# Minibinder mutations against an arylsulfatase regulator

The target was an arylsulfatase regulator from Pseudomonadota, possibly a single domain of it.

Target sequence: MKISSKKRKLAKIIDKGVKQYPNNEHGDIQLLQASYDYMDTFKQLMDSCDQEELNFLCNEHPGLYRFAQMLENMAQGIQSGAISVPKDH

Starting binder: MSERIKELLEAFEELVEFIEEDLKKDGYKREKLIKIFSYIFIFIFEKIEENKEGEKIEFDYSDIEDEFENDELKELFFKYFEKFIEMFKK

Predicted starting complex, target first:
Amino acid sequence: MKISSKKRKLAKIIDKGVKQYPNNEHGDIQLLQASYDYMDTFKQLMDSCDQEELNFLCNEHPGLYRFAQMLENMAQGIQSGAISVPKDH
Amino acid sequence: MSERIKELLEAFEELVEFIEEDLKKDGYKREKLIKIFSYIFIFIFEKIEENKEGEKIEFDYSDIEDEFENDELKELFFKYFEKFIEMFKK
Repeated sequence: MKISSKKRKLAKIIDKGVKQYPNNEHGDIQLLQASYDYMDTFKQLMDSCDQEELNFLCNEHPGLYRFAQMLENMAQGIQSGAISVPKDH
Repeated sequence: MSERIKELLEAFEELVEFIEEDLKKDGYKREKLIKIFSYIFIFIFEKIEENKEGEKIEFDYSDIEDEFENDELKELFFKYFEKFIEMFKK
């Protein structure tokens, strides 16, 4: 599949960054603490890729997939109503 | 790779702009912004893990009050977490 070098570079940046953190509970927390640094790069990738390209890049880059899954889980939790604003501060 | 992620990213950007504007006059540092987002993401992630069985759990901020470095960050977390959820759930 033909994917531009810019898209591959963005995917590698996230993949390399995420792979610094062990794939366990402690590493997940460390990744969440560091996630701010990768959000803009991930957004650039999402804005430039169609779904087929994203699937391909996630398959090539396990760290990219892990980051995307983390964001999906957060978004799904918020949309499902599992997380809500407390009425009293 | 879903619309949910795109909506989350949009809410994230809006919140960043809101925090930067809100704290401009106090000489706000990027380090504080990053810490606030870290607390928000960790809190959301932990509550999702607690709620995996699909039950609604009443959220009590007292569970995380001791996690904050100081009272200023705690107050900023509560303010911006509420804002973030509002931006996303629209």

All structures and binding effects here were computed, not measured, and the predictions may be mistaken.

## Trial 1: Ile5Phe, Leu33Trp, Ser38Tyr, Ile44Met

Ile5Phe, Leu33Trp, Ser38Tyr and Ile44Met together were predicted to be very harmful. In the starting binder, Ile5 on helix 1 sat among the target's Phe42, Met46, Leu71 and Glu72. On helix 2, Leu33 touched target Tyr36, Ser38 hydrogen-bonded to the target's Gln33 backbone, and Ile44 met its Met74, Ile78 and Ile83. The mutant could not be placed reliably, so crowding by the new aromatics is only a guess. The starting design remained the incumbent.

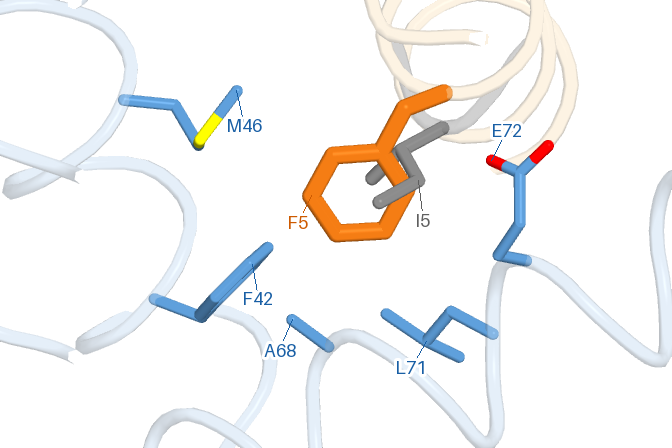
Ile5Phe near target Phe42, Met46, Ala68, Leu71 and Glu72, with the old side chain gray, the new one orange and target residues blue. In every panel, a dashed line is a polar contact in that particular model; the description keeps to bonds found in a majority of the models.

## Trial 2: Phe41Leu, Ile48Leu

With Phe41Leu and Ile48Leu in helix 2, predicted affinity was higher. Binder position 41 traded the target's Ser35 and Met39 for Leu32 while keeping Met74. Position 48 stayed against target Met74 and Ile83 but left Gly77. Between them, the binder's Phe45 gained target Glu25 and Met70, although its Phe12 lost target Tyr36. The leucines may have let the helix settle better on this greasy surface. Both were carried forward.

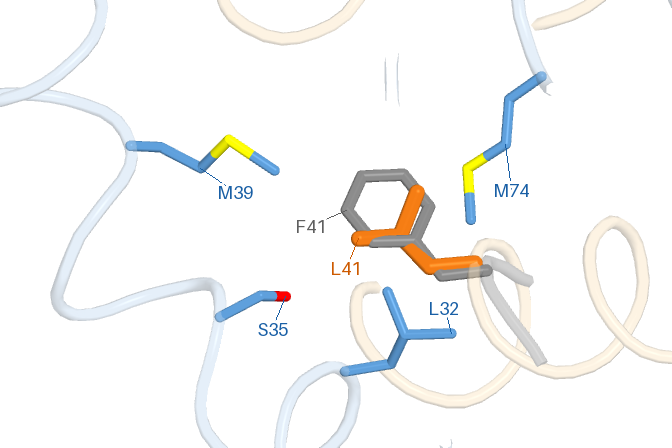
Phe41Leu with target Leu32, Ser35, Met39 and Met74.

## Trial 3: Glu49Lys, Glu55Asp, Glu58Lys

Glu49Lys, Glu55Asp and Glu58Lys were predicted to be harmless but no help. Lys49, on binder helix 2, turned a marginal contact with target Glu25 into a salt bridge, while the binder's Phe45 lost that same glutamate, perhaps cancelling the benefit. Loop positions 55 and 58 went from grazing the target to having no lasting contact. The incumbent stayed.

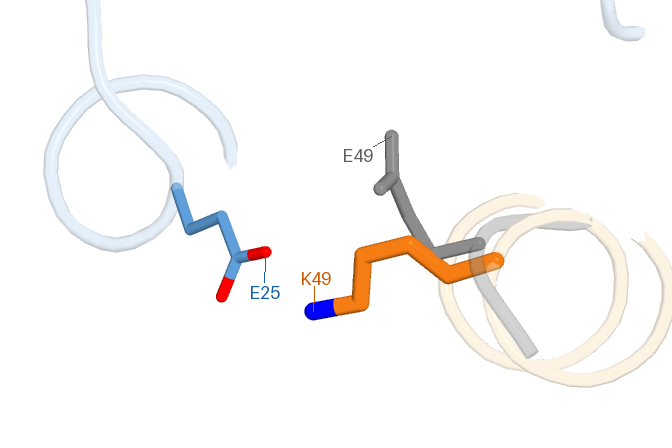
Glu49Lys with target Glu25.

## Trial 4: Lys56Glu, Ile57Val

Computed binding was essentially unchanged by the loop mutations Lys56Glu and Ile57Val. The binder's Lys56 had only brushed the target, but Ile57 had touched target Ala82 and made backbone hydrogen bonds to Ala82 and Ser84. Neither replacement held a contact, while binder Lys47 picked up target Ile83. Those loop bonds therefore seemed dispensable. The pair was not adopted.

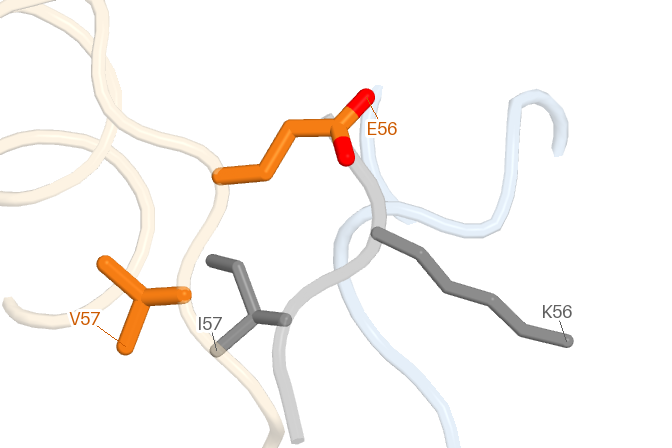
Ile57Val and Lys56Glu, with the old binder laid onto the new pose and no target residue close enough to draw.

## Trial 5: Arg30Phe, Phe81Leu, Ile85Met

Arg30Phe, Phe81Leu and Ile85Met were computed to be unfavorable and were dropped. Binder position 30 touched target Tyr36 either way. On helix 3, position 81 shifted from target Ile83 to Val85, and position 85 did the reverse while keeping Ile78. Binder Phe45 lost target Glu25, but other contacts formed, so the contacts offer no clear explanation.

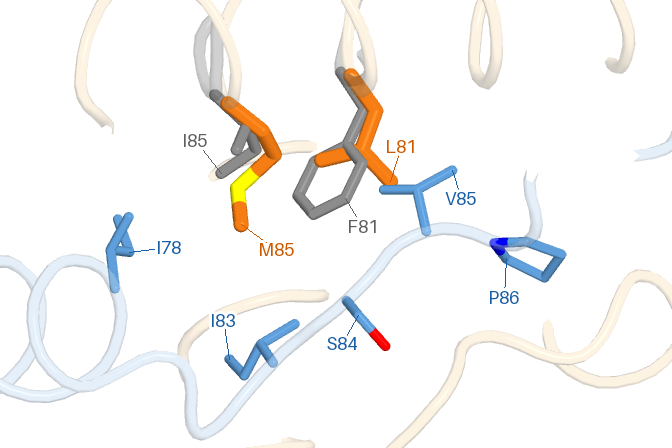
Ile85Met and Phe81Leu with target Ile78, Ile83, Ser84, Val85 and Pro86.

## Trial 6: Lys6Pro, Leu9Ile, Tyr61Glu, Lys89Leu

Computed binding went down with Lys6Pro, Leu9Ile, Tyr61Glu and Lys89Leu. The binder's Pro6 still touched target Met46, but Ile9 no longer reached it. Glu61 gave up the tyrosine's contacts with target Pro86 and His89, while Leu89 retained target Ile78. Proline lacks a backbone NH and may have distorted helix 1, which would fit binder Glu7 losing its hydrogen bond to target Gln79. Nothing was kept.

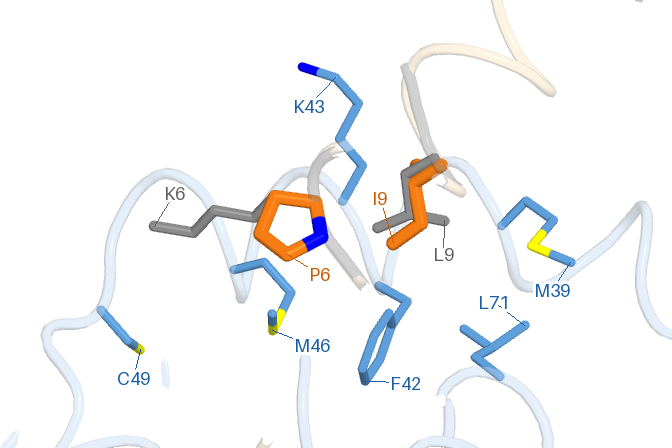
Leu9Ile and Lys6Pro with target Met39, Phe42, Lys43, Met46, Cys49 and Leu71.

## Trial 7: Arg4Asn, Ile5Arg, Ile34Phe, Glu55Tyr

Predicted affinity was much lower with Arg4Asn, Ile5Arg, Ile34Phe and Glu55Tyr. The binder's Arg4 had formed a salt bridge with target Glu72 and lain along Ala75, Gln76 and Gln79, whereas Asn4 hardly reached the surface. Arg5 took over the salt bridge but lost target Met46 and brought charge into a mostly hydrophobic pocket, a plausible cost. Binder Phe34 kept target Tyr36, and Tyr55 found no partner. The incumbent stood.

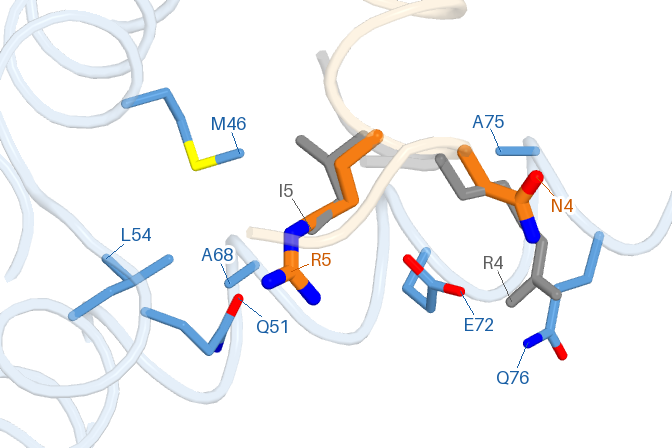
Ile5Arg and Arg4Asn with target Met46, Gln51, Leu54, Ala68, Glu72, Ala75 and Gln76.

## Trial 8: Ser38Asn, Glu82Lys, Lys89Gln

The combination of Ser38Asn, Glu82Lys and Lys89Gln was predicted to be harmful. The binder's Asn38 preserved the hydrogen bond to the target's Gln33 backbone, Lys82 stayed on target Val85, and Gln89 added hydrogen bonds to the backbone of target Ile78 and Ile83. However, binder Leu41 lost target Leu32, and Phe45 lost target Glu25. Looser helix 2 packing may have outweighed the new bonds. The set was discarded.

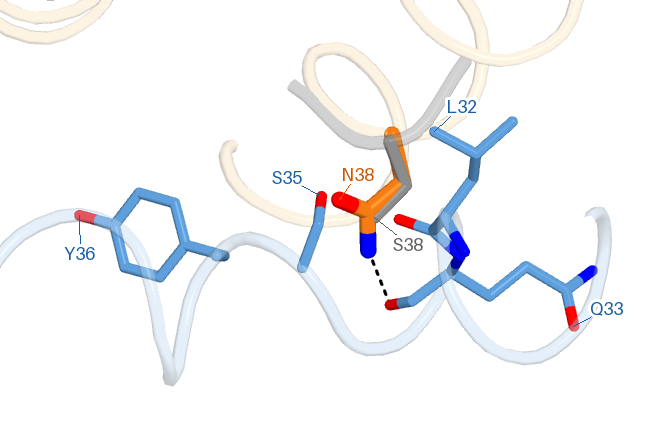
Ser38Asn with target Leu32, Gln33, Ser35 and Tyr36.

## Trial 9: Ile5Leu, Lys56Glu, Ile57Val

Ile5Leu, Lys56Glu and Ile57Val were computed to be favorable. The loop pair had been neutral in trial 4 and again lost its contacts, which pointed to Leu5. That binder residue kept target Phe42, Met46, Leu71 and Glu72 and let go of Ala68. Leucine branches farther from the backbone than isoleucine and favors helices more, so it may have fitted the pocket with less strain. All three entered the incumbent.

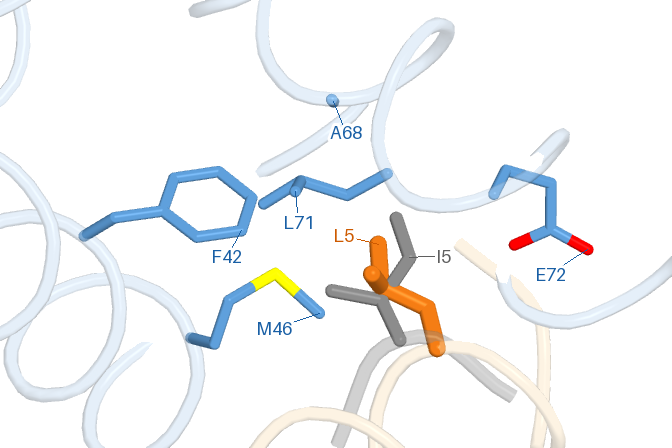
Ile5Leu with target Phe42, Met46, Ala68, Leu71 and Glu72.

## Trial 10: Arg4Asp, Tyr61Glu, Phe78Ile

Arg4Asp, Tyr61Glu and Phe78Ile lowered predicted affinity and were not kept. The binder's Asp4 retained target Ala75 and Gln79 but lost Gln76 and the salt bridge to Glu72, which an acid would tend to repel. Binder Tyr61 had rested on target Pro86 and His89, and Phe78 on His89. Neither replacement engaged this tail of the target, so lost ring contacts may also have mattered.

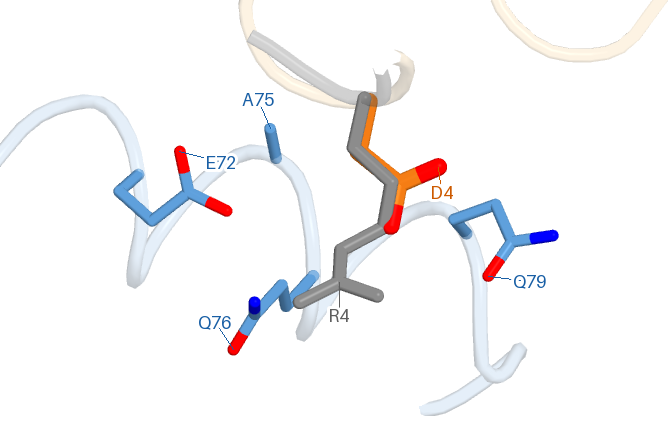
Arg4Asp with target Glu72, Ala75, Gln76 and Gln79.

## Trial 11: Ser2Asn, Phe59Ala, Ile85Val, Lys89His

For Ser2Asn, Phe59Ala, Ile85Val and Lys89His, computed binding went down. The binder's Asn2 lacked the serine's hydrogen bond to target Glu72. Phe59 had covered target Ile83, Ser84 and Pro86, a patch alanine scarcely reached, and Val85 fell short of target Ile78. Binder His89 added a hydrogen bond to that isoleucine's backbone, apparently too little to offset the losses. The incumbent was retained.

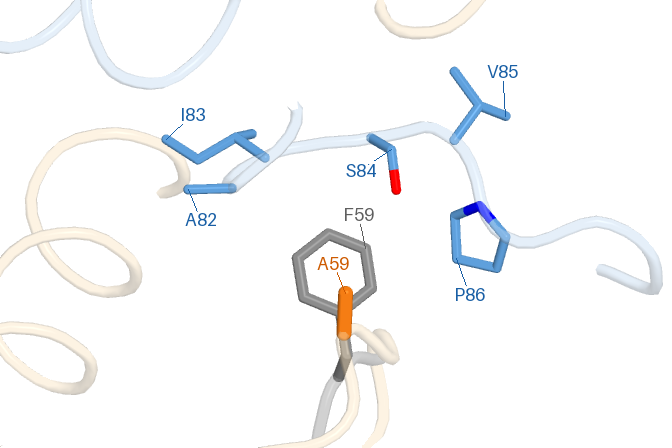
Phe59Ala with target Ala82, Ile83, Ser84, Val85 and Pro86.

## Trial 12: Leu41Gln, Leu48Val, Asn51Ser, Phe81Asn

Leu41Gln, Leu48Val, Asn51Ser and Phe81Asn were computed to be strongly unfavorable. The binder's Gln41 exchanged packing against target Leu32 and Met74 for a hydrogen bond to Ser35, and the shorter Val48 also lost Met74. Ser51 remained peripheral, and Asn81 no longer touched target Val85. Stripping hydrophobic cover from the target, particularly Met74, was a likely cause. None was carried forward.

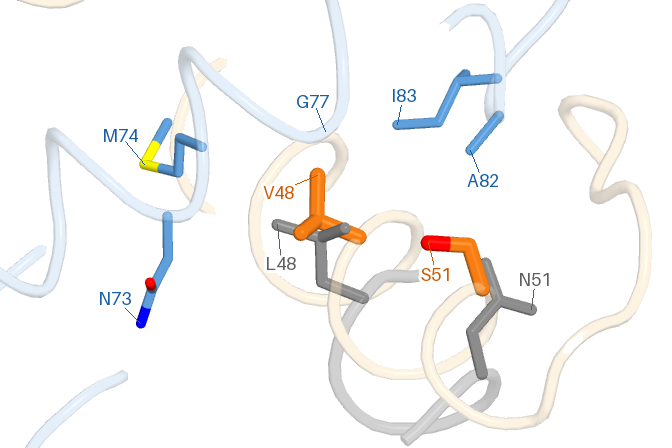
Leu48Val and Asn51Ser with target Asn73, Met74, Gly77, Ala82 and Ile83.

## Trial 13: Leu5Val, Glu7Leu, Leu33Arg

Predicted affinity fell sharply with Leu5Val, Glu7Leu and Leu33Arg. The binder's Val5 did not reach target Phe42, Leu7 could not make the glutamate's hydrogen bond to target Gln79, and Arg33 came away from target Tyr36. Since each mutation removed an interaction, none could be singled out. The incumbent was unchanged.

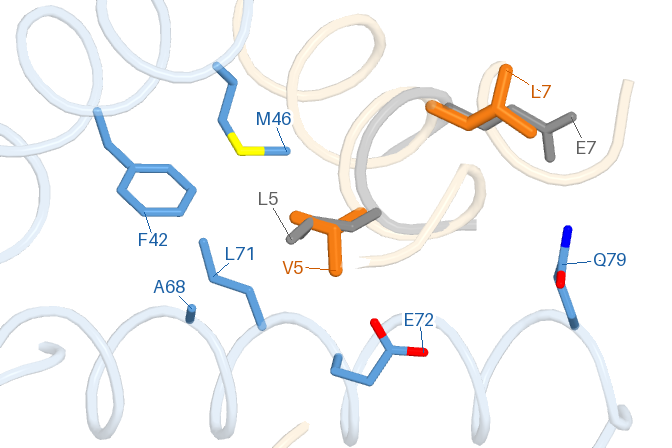
Leu5Val and Glu7Leu with target Phe42, Met46, Ala68, Leu71, Glu72 and Gln79.

## Trial 14: Leu5Val, Ile44Ala

Leu5Val with Ile44Ala was predicted to be harmful. Again the binder's Val5 missed target Phe42. Ala44 still touched target Met74 and Ile83, though with much less side chain to bury. Both trials with Val5 were consistent with an underfilled pocket, but neither tested it alone. The pair was dropped.

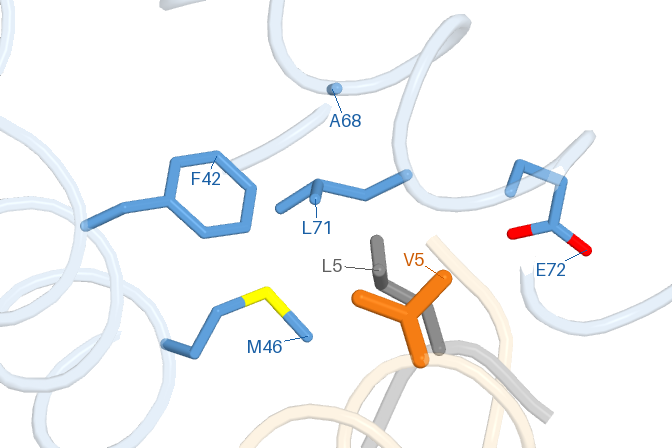
Leu5Val with target Phe42, Met46, Ala68, Leu71 and Glu72.

## Trial 15: Arg4Val, Glu7Lys, Phe12Tyr, Lys89Gln

Computed binding went up with Arg4Val, Glu7Lys, Phe12Tyr and Lys89Gln. On binder helix 1, Val4 gave up the salt bridge to target Glu72 but kept Ala75, Gln76 and Gln79, so that bridge was evidently not essential. Lys7 still hydrogen-bonded to target Gln79. Tyr12 held target Met39, regained Tyr36 and added a hydrogen bond to Asp40, while Gln89 only skimmed target Ile78. The tyrosine's hydroxyl is an appealing explanation, though it was never isolated. All four joined the incumbent.

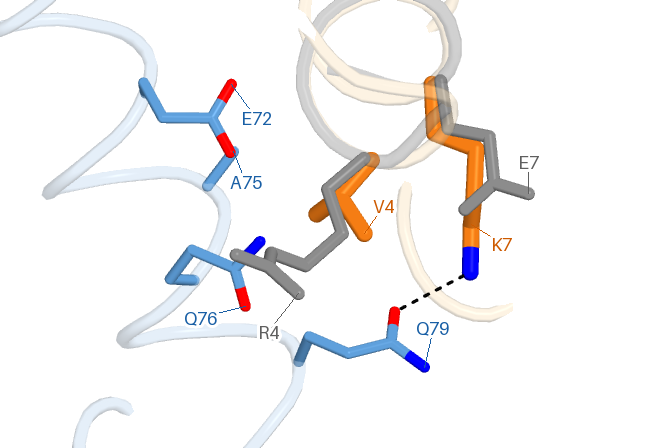
Arg4Val and Glu7Lys with target Glu72, Ala75, Gln76 and Gln79.

## Trial 16: Glu10Asp, Glu82Lys

Glu10Asp and Glu82Lys left predicted affinity about level. The binder's Asp10 formed a salt bridge with target Lys43, which Glu10 had only approached. Exposed ion pairs compete with water and often add little. Binder position 82 touched target Val85 with either charge, probably through the side chain's hydrocarbon stem. Neither mutation was adopted.

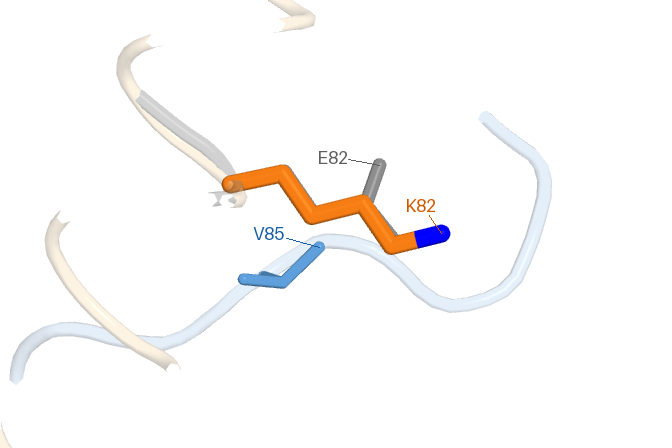
Glu82Lys with target Val85.

## Trial 17: Ser2Arg, Phe37Tyr, Phe45Tyr, Asp60Ala

Ser2Arg, Phe37Tyr, Phe45Tyr and Asp60Ala were computed to be unfavorable. The binder's Arg2 lost the hydrogen bond to target Glu72, Tyr37 lost target Ser35, and Ala60 gave up a faint contact with target Pro86. Tyr45 gained a hydrogen bond to target Asp28 but left Met70. Binder Tyr12 also lost its bond to target Asp40, and Leu41 came off target Met74, suggesting that the added hydroxyls unsettled nearby packing. The incumbent stayed.

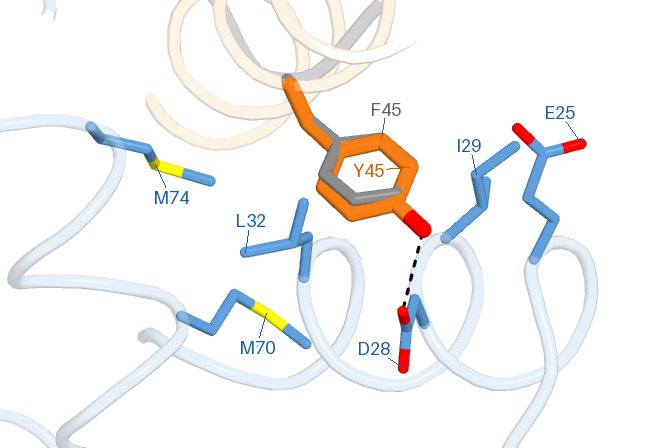
Phe45Tyr with target Glu25, Asp28, Ile29, Leu32, Met70 and Met74.

## The final design

The best design came from trial 15 and combined the mutations of trials 2, 9 and 15. Its predicted affinity was much higher than the starting binder's, and its interface was modelled with confidence.

Final binder: MSEVLKKLLEAYEELVEFIEEDLKKDGYKREKLIKIFSYILIFIFEKLEENKEGEEVEFDYSDIEDEFENDELKELFFKYFEKFIEMFQK

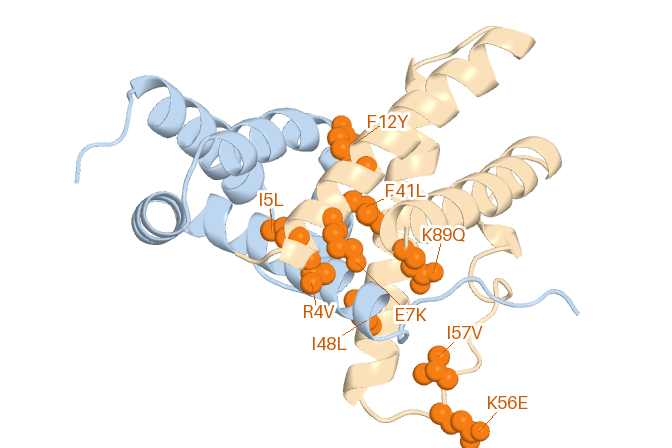
The final complex, with the target pale blue, the binder pale orange and side chains that differ from the start as orange spheres.

## What this target wants from a binder

The predictions favored well-fitted hydrophobic side chains at the center. On binder helix 1, Leu5, Leu8 and Leu9 together covered target Phe42, Met46 and Leu71. Leucine did best at position 5, while designs with phenylalanine, arginine or valine there fared worse, always alongside other mutations. On helix 2, Leu41, Ile44, Phe45 and Leu48 surrounded target Met74 and extended to Leu32 and Ile83. The binder's Phe59, Tyr61, Phe81, Ile85 and Phe88 supplied bulky cover for the target's stretch from Ile78 to Pro86.

At the edges, the favored design used the binder's Ser2, Lys7, Tyr12 and Ser38 to hydrogen-bond to target Glu72, Gln79, Asp40 and the Gln33 backbone, respectively. Valine sufficed at binder position 4, and the loop contacts at 56 and 57 were expendable.

The predictions argued against shrinking the hydrophobic anchors or making them polar, adding several bulky residues at once, and placing proline in helix 1. Designs with new salt bridges showed no computed gain, and extra hydrogen bonds did not appear to compensate for lost packing.